# Fitting an antibody to an S1 motif protein

A phenylalanine on a loop, with a proline beside it, gives this site a distinctive hydrophobic landmark among strands that mix nonpolar and charged side chains. The target is an S1 motif domain-containing protein from Actinomycetes, and the binder is an antibody Fv.

Target sequence: MAALPVGAPIAGEVIGRQPFGVFIRIDGAPDAVGLAEVTTMPREGELPPMGARITGTVVSHAEHNHQVRVRLANRRP

Starting design: VH: QVQLQESGPGLVKPSQTLSLTCSFSGFSLSTPGNFVGWIRQPSGKGLEWLAHIDWNDDKSYNPSLKSRLTISKDTSKNQVSLKITSVTAADTAVYFCARQLSETGSFVSWGQGTLVTVSS VL: DIQMTQSTSSLSASVGDRVTITCRASQSIGTTLNWYQQKPGKAVKLLIYWASSLESGVPSRFSGSGSGTDYTLTISSLQQEDFATYFCQQIFLSPTTFGQGTKLEIK

Backbone model:
């Protein structure tokens, strides 16, 4: 799996959706599970819809290999 | 040390409103990333998520029950409450509250549960 | 809603056995699956999150695996305290849903 260091830019697609955040399929990192937590999003507006294309940055890893936390770059579709 | 404790009426008559309270310690709902949720288990059956509330007072409900559910919190008392209106025998269950973290989506700490029986 | 199916409702085993409990999702859930242990009169305990990550304080004899729709919880050498009911949970889509449970009993 390619490295996703903290601060790295990412792009991807929303593939799962929960009140606590959205799960992201990250371009170029098929083995990673991305989570954009609600804590890292603007307080206003709705969570991105299923299938939305997003961009953002890596903020942390919850486990050493597959669990990536991301911050979304913007809310505009 | 995180602890959660459910309290409820024990017995409720059909058509009445069921009120439950979760009292907790060891964390605060004012801290971003914390949710408190309600999960129930009818006798001999699986677990069913009902609702949760977060630190921003944002609420989410199971769509199958949404019209009958109200979740609220009292930040000064470290309490979360759930009301279920128009109860029937199908609402007889053990009711749990649990702390959920946005970081993992997991229910990391649970209360021991409180039994509510709906009966005439 | 995503249905979670644990095809075995009850399993009998002996102390020292290797035990495998299965869970199937009605659609792919991208490894976003948790395992819980439930004992009568006690708080439910999180064991495994995101299919394979061991929760802090959980004994290493517990492990999880799977992807897509098929997931397993494994206990490598069953201990007396492991007799309980085990539930899987998907956290991929709201509402979060649980399997029916697998009760692990003494043979």
């Amino acid at each position: 799996m390619a490295a996703l260091p903290v601060g790295a830019p990412i792009a991807g697609e929303v593939i799962g959706r929960q009140p606590f955040g959205v799960f992201i399929r990250i371009d170029g990192a098929p083995d990673a599970v991305g989570l954009a937590e609600v804590t890292t999003m603007p307080r206003e507006g709705e969570l991105p819809p299923m299938g939305a294309r997003i961009t953002g940055t890596v903020v942390s890893h919850a486990e050493h290999n597959h669990q990536v936390r991301v911050r979304l770059a913007n809310r505009r579709p | 040390q995180v602890q959660l404790q459910e309290s409820g009426p024990g017995l409720v008559k059909p058509s009445q409103t069921l009120s439950l309270t979760c009292s907790f310690s060891g964390f605060s709902l004012s801290t971003p990333g914390n949710f408190v949720g309600w999960i129930r288990q009818p006798s001999g059956k699986g677990l069913e998520w009902l609702a949760h509330i977060d630190w921003n007072d944002d609420k989410s409900y199971n769509p199958s029950l949404k019209s009958r559910l109200t979740i609220s919190k009292d930040t000064s008392k470290n309490q979360v409450s759930l009301k279920i209106t128009s109860v029937t025998a199908a609402d007889t269950a053990v009711y749990f509250c649990a702390r959920q973290l946005s970081e993992t989506g997991s229910f990391v700490s649970w209360g021991q549960g409180t039994l509510v029986t709906v009966s005439s | 809603d995503i249905q979670m199916t644990q095809s075995t409702s009850s399993l009998s085993a002996s102390v020292g056995d290797r035990v495998t409990i299965t869970c199937r999702a009605s659609q792919s859930i991208g490894t976003t699956l948790n395992w819980y242990q439930q004992k009568p009169g006690k708080a439910v305990k999180l064991l495994i999150y995101w299919a394979s990550s061991l929760e802090s304080g959980v004994p290493s004899r517990f492990s999880g695996s799977g992807s897509g729709t098929d997931y397993t919880l494994t206990i490598s050498s069953l201990q007396q305290e492991d007799f309980a009911t085990y539930f899987c949970q998907q956290i991929f889509l709201s509402p979060t849903t649980f399997g029916q449970g697998t009760k692990l009993e003494i043979k």

All structures and outcomes here are computed, and none is measured in a laboratory. Numbering is sequential along each chain. Binder residues are marked VH or VL, and unmarked numbered residues belong to the target.

## VH Gly33 to Val

Does VH Gly33 to Val make a better binder than the starting design? No, it is predicted to be far poorer.

The glycine, in CDR-H1, only grazes the target's Thr39. With valine, the complex cannot be placed reliably, so there are no new contacts to read. The loop may need glycine's small size or backbone freedom, and the glycine stays.

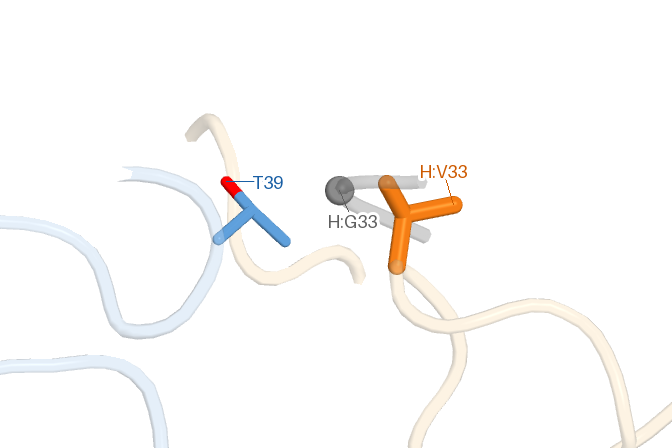
VH Gly33 to Val near Thr39, with the old residue in gray, the new one in orange and the target in blue. Only one of the repeated predictions is pictured each time, with dashes for its possible hydrogen bonds; a bond that most other predictions lack is treated as absent in the text.

## VL Gly30 to His

Will the target be held less tightly after VL Gly30 to His? No, the prediction is tighter binding.

This CDR-L1 glycine brushes Val33, whereas histidine rests against Ile15. Covering that hydrophobic side chain plausibly outweighs the loss of a hydrogen bond from VL Ser53 to Gln67. This becomes the best design so far.

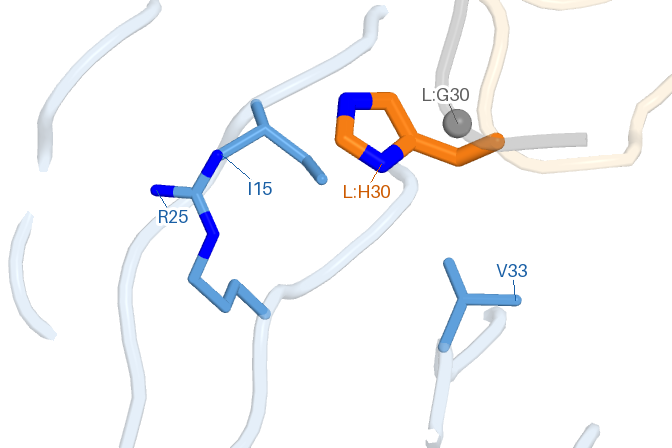
VL Gly30 to His, with target Ile15, Arg25 and Val33.

## VH Glu103 to Asp

Should VH Glu103 to Asp improve, impair or maintain binding? It is expected to maintain it.

This CDR-H3 residue hydrogen-bonds to Arg69 through its backbone. Aspartate keeps that bond and adds a backbone bond to Glu37. Reliance on the main chain may explain why shortening the side chain matters little. Glutamate stays.

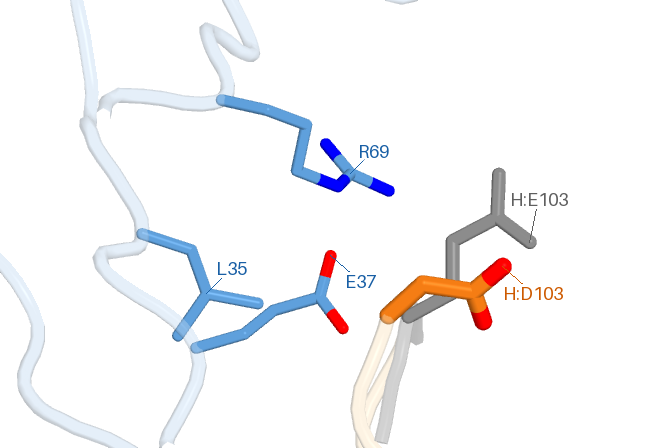
VH Glu103 to Asp, with target Leu35, Glu37 and Arg69.

## VH Ser102 to Thr and VL Phe92 to Tyr

Is it true that VH Ser102 to Thr with VL Phe92 to Tyr would outperform the best design so far? No, the pair is predicted to underperform.

In CDR-H3, threonine keeps serine's hydrogen bond to Glu37 and also presses on Phe20, Val38 and Thr39. In CDR-L3, tyrosine retains the contacts with Ile15, Gly16 and Arg17 and bonds to the Ile15 backbone, but leaves Phe23. VL Ser94 also loses its packing against Gln18. Either enlargement could disturb a close fit, and neither is kept.

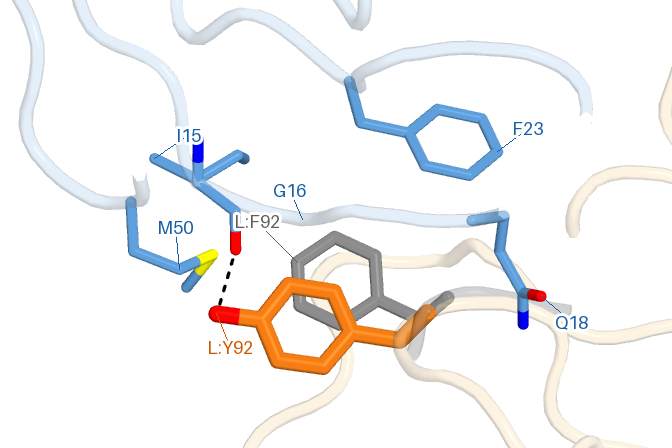
VL Phe92 to Tyr, with target Ile15, Gly16, Gln18 and Phe23.

## VL Thr31 to Asn and VL Ser53 to Asn

Gain, loss or no change from VL Thr31 to Asn with VL Ser53 to Asn? No change is predicted.

VL position 31 remains marginal, skimming Gln67 and no longer Val33. In CDR-L2, VL Ser53 lightly touches Glu63 and His64, while asparagine lies against Glu63 and hydrogen-bonds to Gln67. Such polar contacts may only repay the cost of displacing water. Both replacements are dropped.

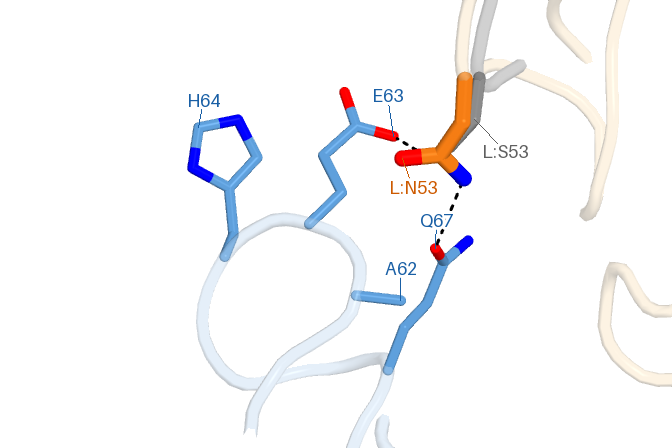
VL Ser53 to Asn, with target Glu63, His64 and Gln67.

## VH Asn56 to Asp and VL Trp50 to Leu

Is the version with VH Asn56 to Asp and VL Trp50 to Leu a better binder? No, it is modelled as a poorer one.

The CDR-L2 tryptophan spans Phe23, Val33, Leu35 and Gln67, but leucine reaches only Gln67. In CDR-H2, aspartate trades asparagine's packing and backbone bond with Arg43 for a salt bridge, and VH Glu103 gains a salt bridge to Arg69. Uncovering the hydrophobic patch is the likelier cause, though neither replacement is tested alone. Neither is kept.

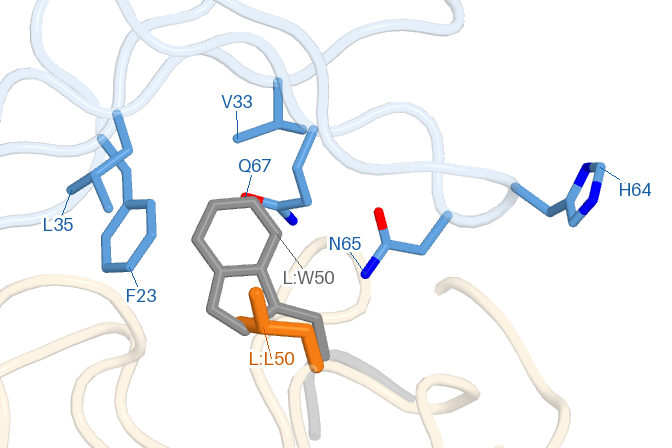
VL Trp50 to Leu, with target Phe23, Val33, Leu35 and Gln67.

## VH Ser102 to Gln

Will the target be bound less tightly after VH Ser102 to Gln? Yes, far less tightly in the prediction.

Serine simply hydrogen-bonds to Glu37. Glutamine does too, adds bonds to Thr39 and the backbone of Val38 and Thr39, and lies against Phe20, Glu37 and Thr39. These richer contacts do not explain the loss, although fitting a longer side chain here may strain the loop. Serine stays.

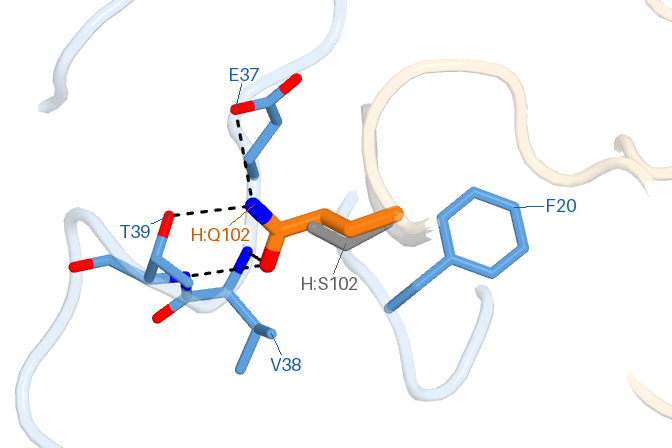
VH Ser102 to Gln, with target Phe20, Glu37, Val38 and Thr39.

## VH Glu103 to Lys and VL Glu55 to Gln

Would VH Glu103 to Lys with VL Glu55 to Gln strengthen, weaken or preserve binding? The pair is expected to preserve it.

Lysine keeps the backbone bond to Arg69 and also leans on that residue, despite their like charges. VL position 55, in CDR-L2, has no lasting target contact in either form. Neither replacement is carried forward.

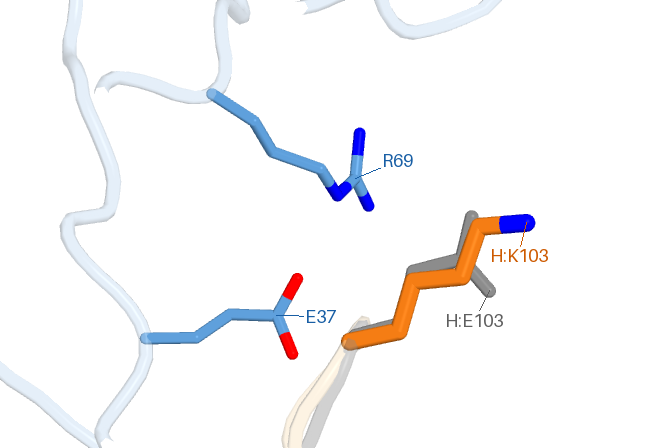
VH Glu103 to Lys, with target Glu37 and Arg69.

## VH Ser60 to Arg and VL Thr31 to Ser

Would VH Ser60 to Arg with VL Thr31 to Ser outperform the best design so far? No, it is predicted to fall short.

Arginine sits against Pro19, as the CDR-H2 serine does, while VL position 31 loses its faint touch on Val33 and Gln67. These small differences do not reveal which replacement hurts, and both are discarded.

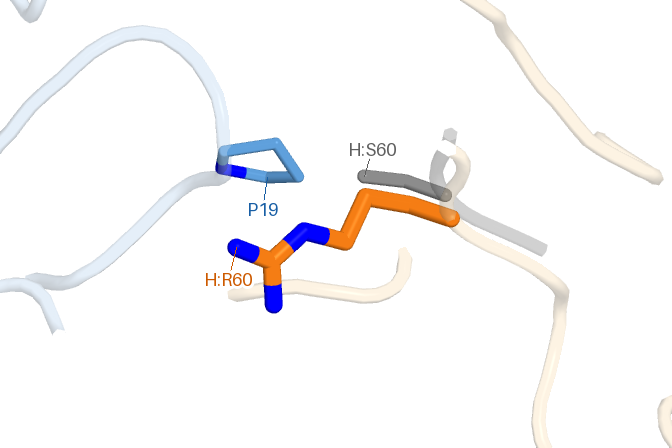
VH Ser60 to Arg beside target Pro19.

## VH Glu103 to Lys

Gain, loss or no change from VH Glu103 to Lys alone? Computed binding is about unchanged.

The backbone bond to Arg69 persists, joined by one to Glu37. Since glutamate, aspartate and lysine fare alike, charge appears unimportant here, even next to a target arginine. Glutamate remains.

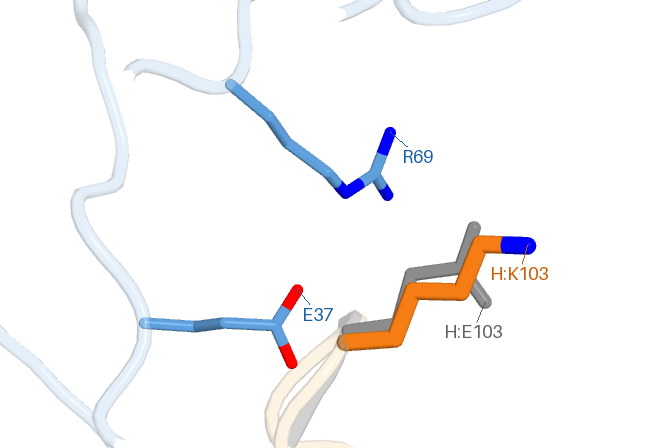
VH Glu103 to Lys beside target Glu37 and Arg69.

## VH Asn56 to Gln and VH Gln100 to Leu

Do VH Asn56 to Gln and VH Gln100 to Leu make a better binder? Yes, the prediction favors them.

VH Gln56 preserves asparagine's packing and backbone bond with Arg43. In CDR-H3, VH Gln100 scarcely reaches Phe20, whereas leucine settles against the ring, a natural match of nonpolar surfaces. VL Ser94 loses its packing on Gln18. Both replacements enter the best design so far.

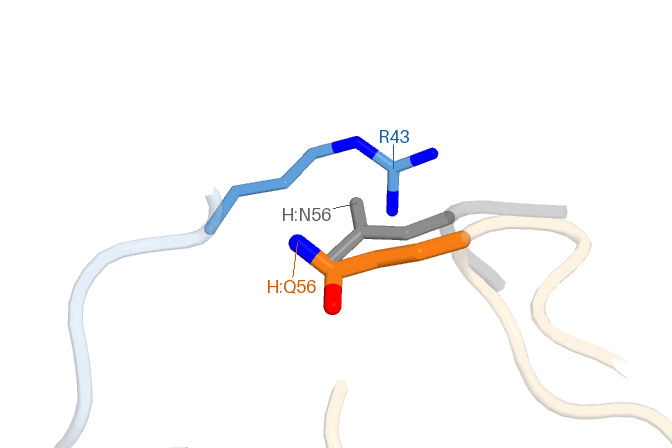
VH Asn56 to Gln beside target Arg43.

## VH Asp54 to Asn and VL Tyr49 to Gln

Will the grip loosen after VH Asp54 to Asn and VL Tyr49 to Gln? No, it is predicted to tighten.

VH position 54, in CDR-H2, makes no consistent target contact either way. The framework tyrosine grazes Gln67 and Arg69, and glutamine only Gln67. Elsewhere, VH Ser102 now nestles against Phe20. The benefit may be indirect and cannot be assigned to either replacement. Both are carried forward.

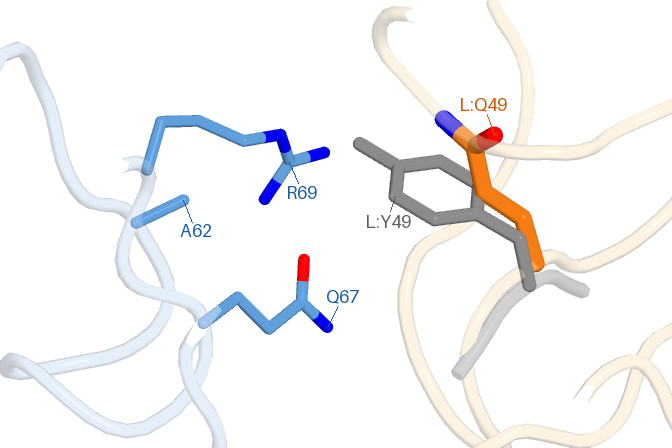
VL Tyr49 to Gln, with target Ala62, Gln67 and Arg69.

## VH Asp58 to Leu

Is VH Asp58 to Leu likely to improve, impair or maintain binding? Modelled binding holds about level.

The CDR-H2 aspartate brushes Arg43, and leucine brushes Pro19 instead. The position seems too peripheral for either chemistry to count, and aspartate stays.

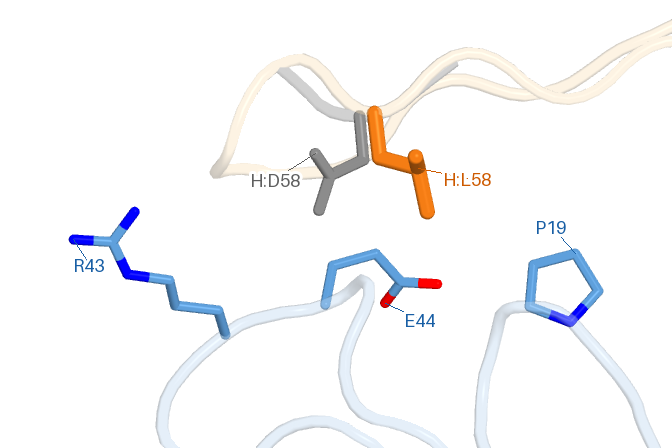
VH Asp58 to Leu, with target Pro19, Arg43 and Glu44.

## VH Gly33 to Ile and VL Gln49 to Tyr

Is it true that VH Gly33 to Ile with VL Gln49 to Tyr would beat the best design so far? No, it is predicted to fall far behind.

The positions keep their light touches on Thr39 and Gln67, respectively, but VH Ser102 comes away from Phe20 and VL Trp50 from Arg69. The earlier valine result casts suspicion on isoleucine, another branched residue replacing glycine, though the restored tyrosine may contribute. Neither is kept.

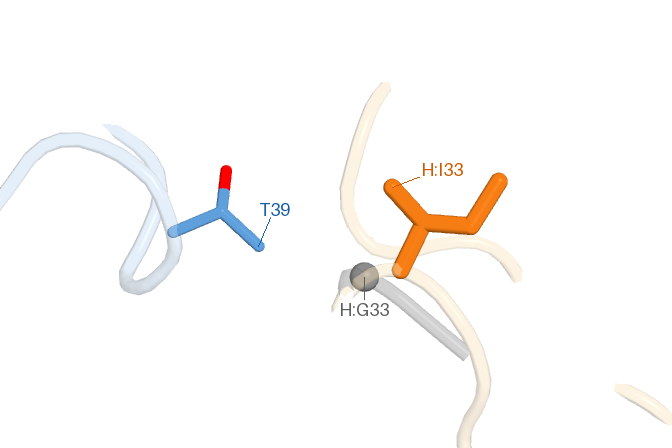
VH Gly33 to Ile near target Thr39.

## VH Ser102 to Trp

Gain, loss or no change from VH Ser102 to Trp? A large loss is predicted.

Tryptophan lies against Glu37 and Thr39 but gives up serine's hydrogen bond to Glu37 and its contact with Phe20. VH Glu103 loses its backbone bond to Glu37, and VL Trp50 leaves Arg69. Together with the threonine and glutamine variants, this suggests there is room only for a small residue. Serine stays.

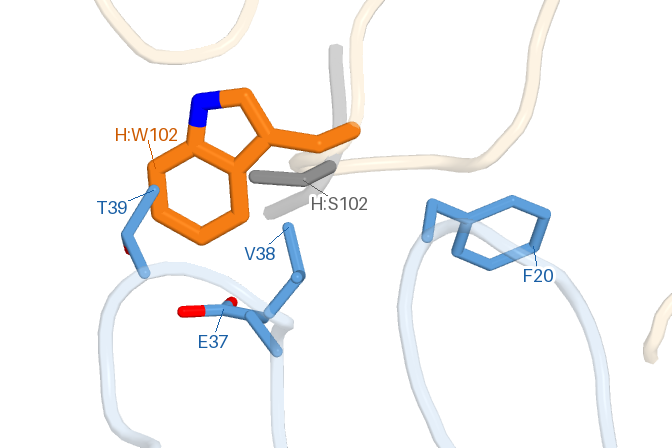
VH Ser102 to Trp, with target Phe20, Glu37, Val38 and Thr39.

## VH Leu100 to Gln

Does changing VH Leu100 to Gln give a better binder? No, the computed result is a poorer one.

Firm contact with Phe20 fades to a graze. This reversal isolates part of the earlier pair and shows that leucine itself helps, probably by covering the aromatic ring. Leucine is retained.

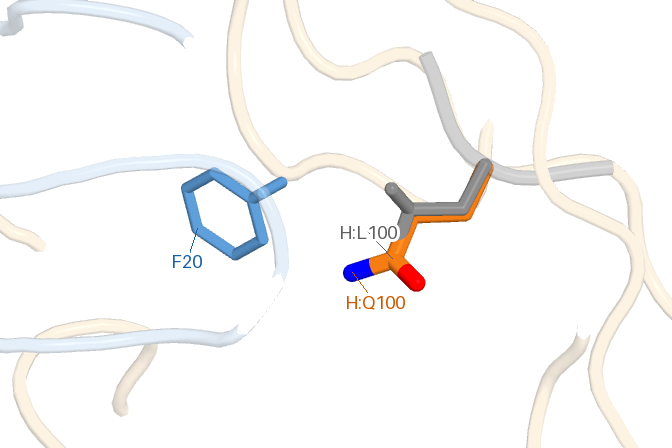
VH Leu100 to Gln beside target Phe20.

## VL Phe92 to Trp

Will the target be held less tightly after VL Phe92 to Trp? Yes, predicted binding is much weaker.

Tryptophan keeps the contacts with Ile15, Gly16, Arg17 and Phe23 and adds a hydrogen bond to the Ile15 backbone, while VL Trp50 loses Arg69. That hardly explains so large a drop, but the bigger ring may shift how VL sits. Phenylalanine stays.

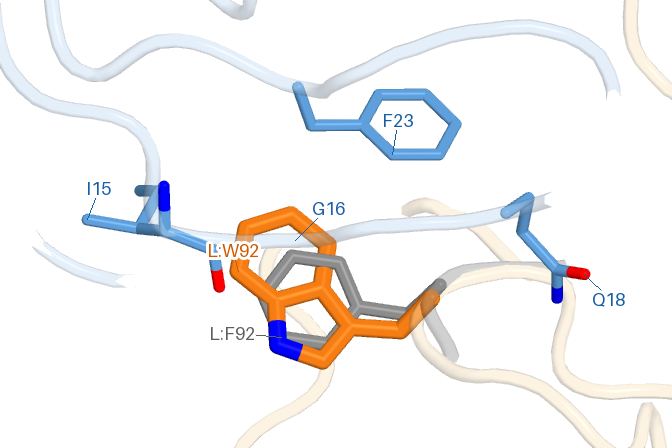
VL Phe92 to Trp, with target Ile15, Gly16, Gln18 and Phe23.

## The resulting design

The best design overall combines VL Gly30 to His, VL Tyr49 to Gln, VH Asp54 to Asn, VH Asn56 to Gln and VH Gln100 to Leu. It is predicted to bind far better than the starting design, with a confidently modelled interface.

Final sequence: VH: QVQLQESGPGLVKPSQTLSLTCSFSGFSLSTPGNFVGWIRQPSGKGLEWLAHINWQDDKSYNPSLKSRLTISKDTSKNQVSLKITSVTAADTAVYFCARLLSETGSFVSWGQGTLVTVSS VL: DIQMTQSTSSLSASVGDRVTITCRASQSIHTTLNWYQQKPGKAVKLLIQWASSLESGVPSRFSGSGSGTDYTLTISSLQQEDFATYFCQQIFLSPTTFGQGTKLEIK

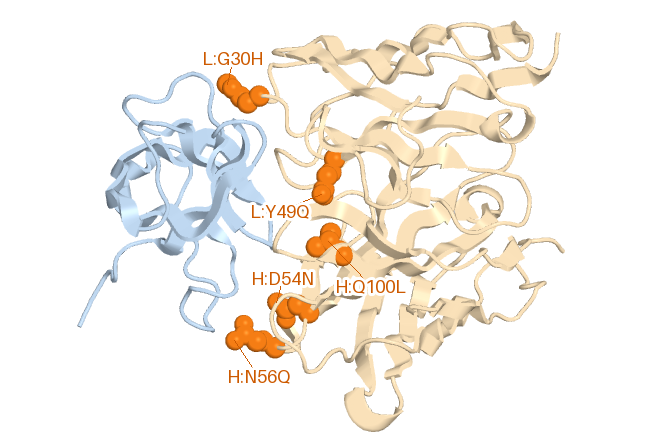
The final complex, with the target in pale blue, the binder in pale orange and the side chains that differ from the start as orange spheres.

## What this target wants

The predictions favor covering the target's hydrophobic surfaces with side chains of matching size. VH Leu100 and VH Phe35 meet Phe20, VL His30 and VL Phe92 meet Ile15, and the broad ring of VL Trp50 spans Phe23, Val33 and Leu35. Much of the polar recognition uses the binder's backbone: CDR-L3 with Arg17 and Gln18, VH Gln56 with Arg43, and VH position 103, which tolerates either charge, with Glu37 and Arg69. VH Asn54 and VL Gln49 are favored as a pair despite making little contact.

The predictions also favor keeping glycine at VH position 33, a small serine facing Glu37 at VH position 102, and phenylalanine at VL position 92. Avoid enlarging these residues, even when a bigger side chain offers extra hydrogen bonds.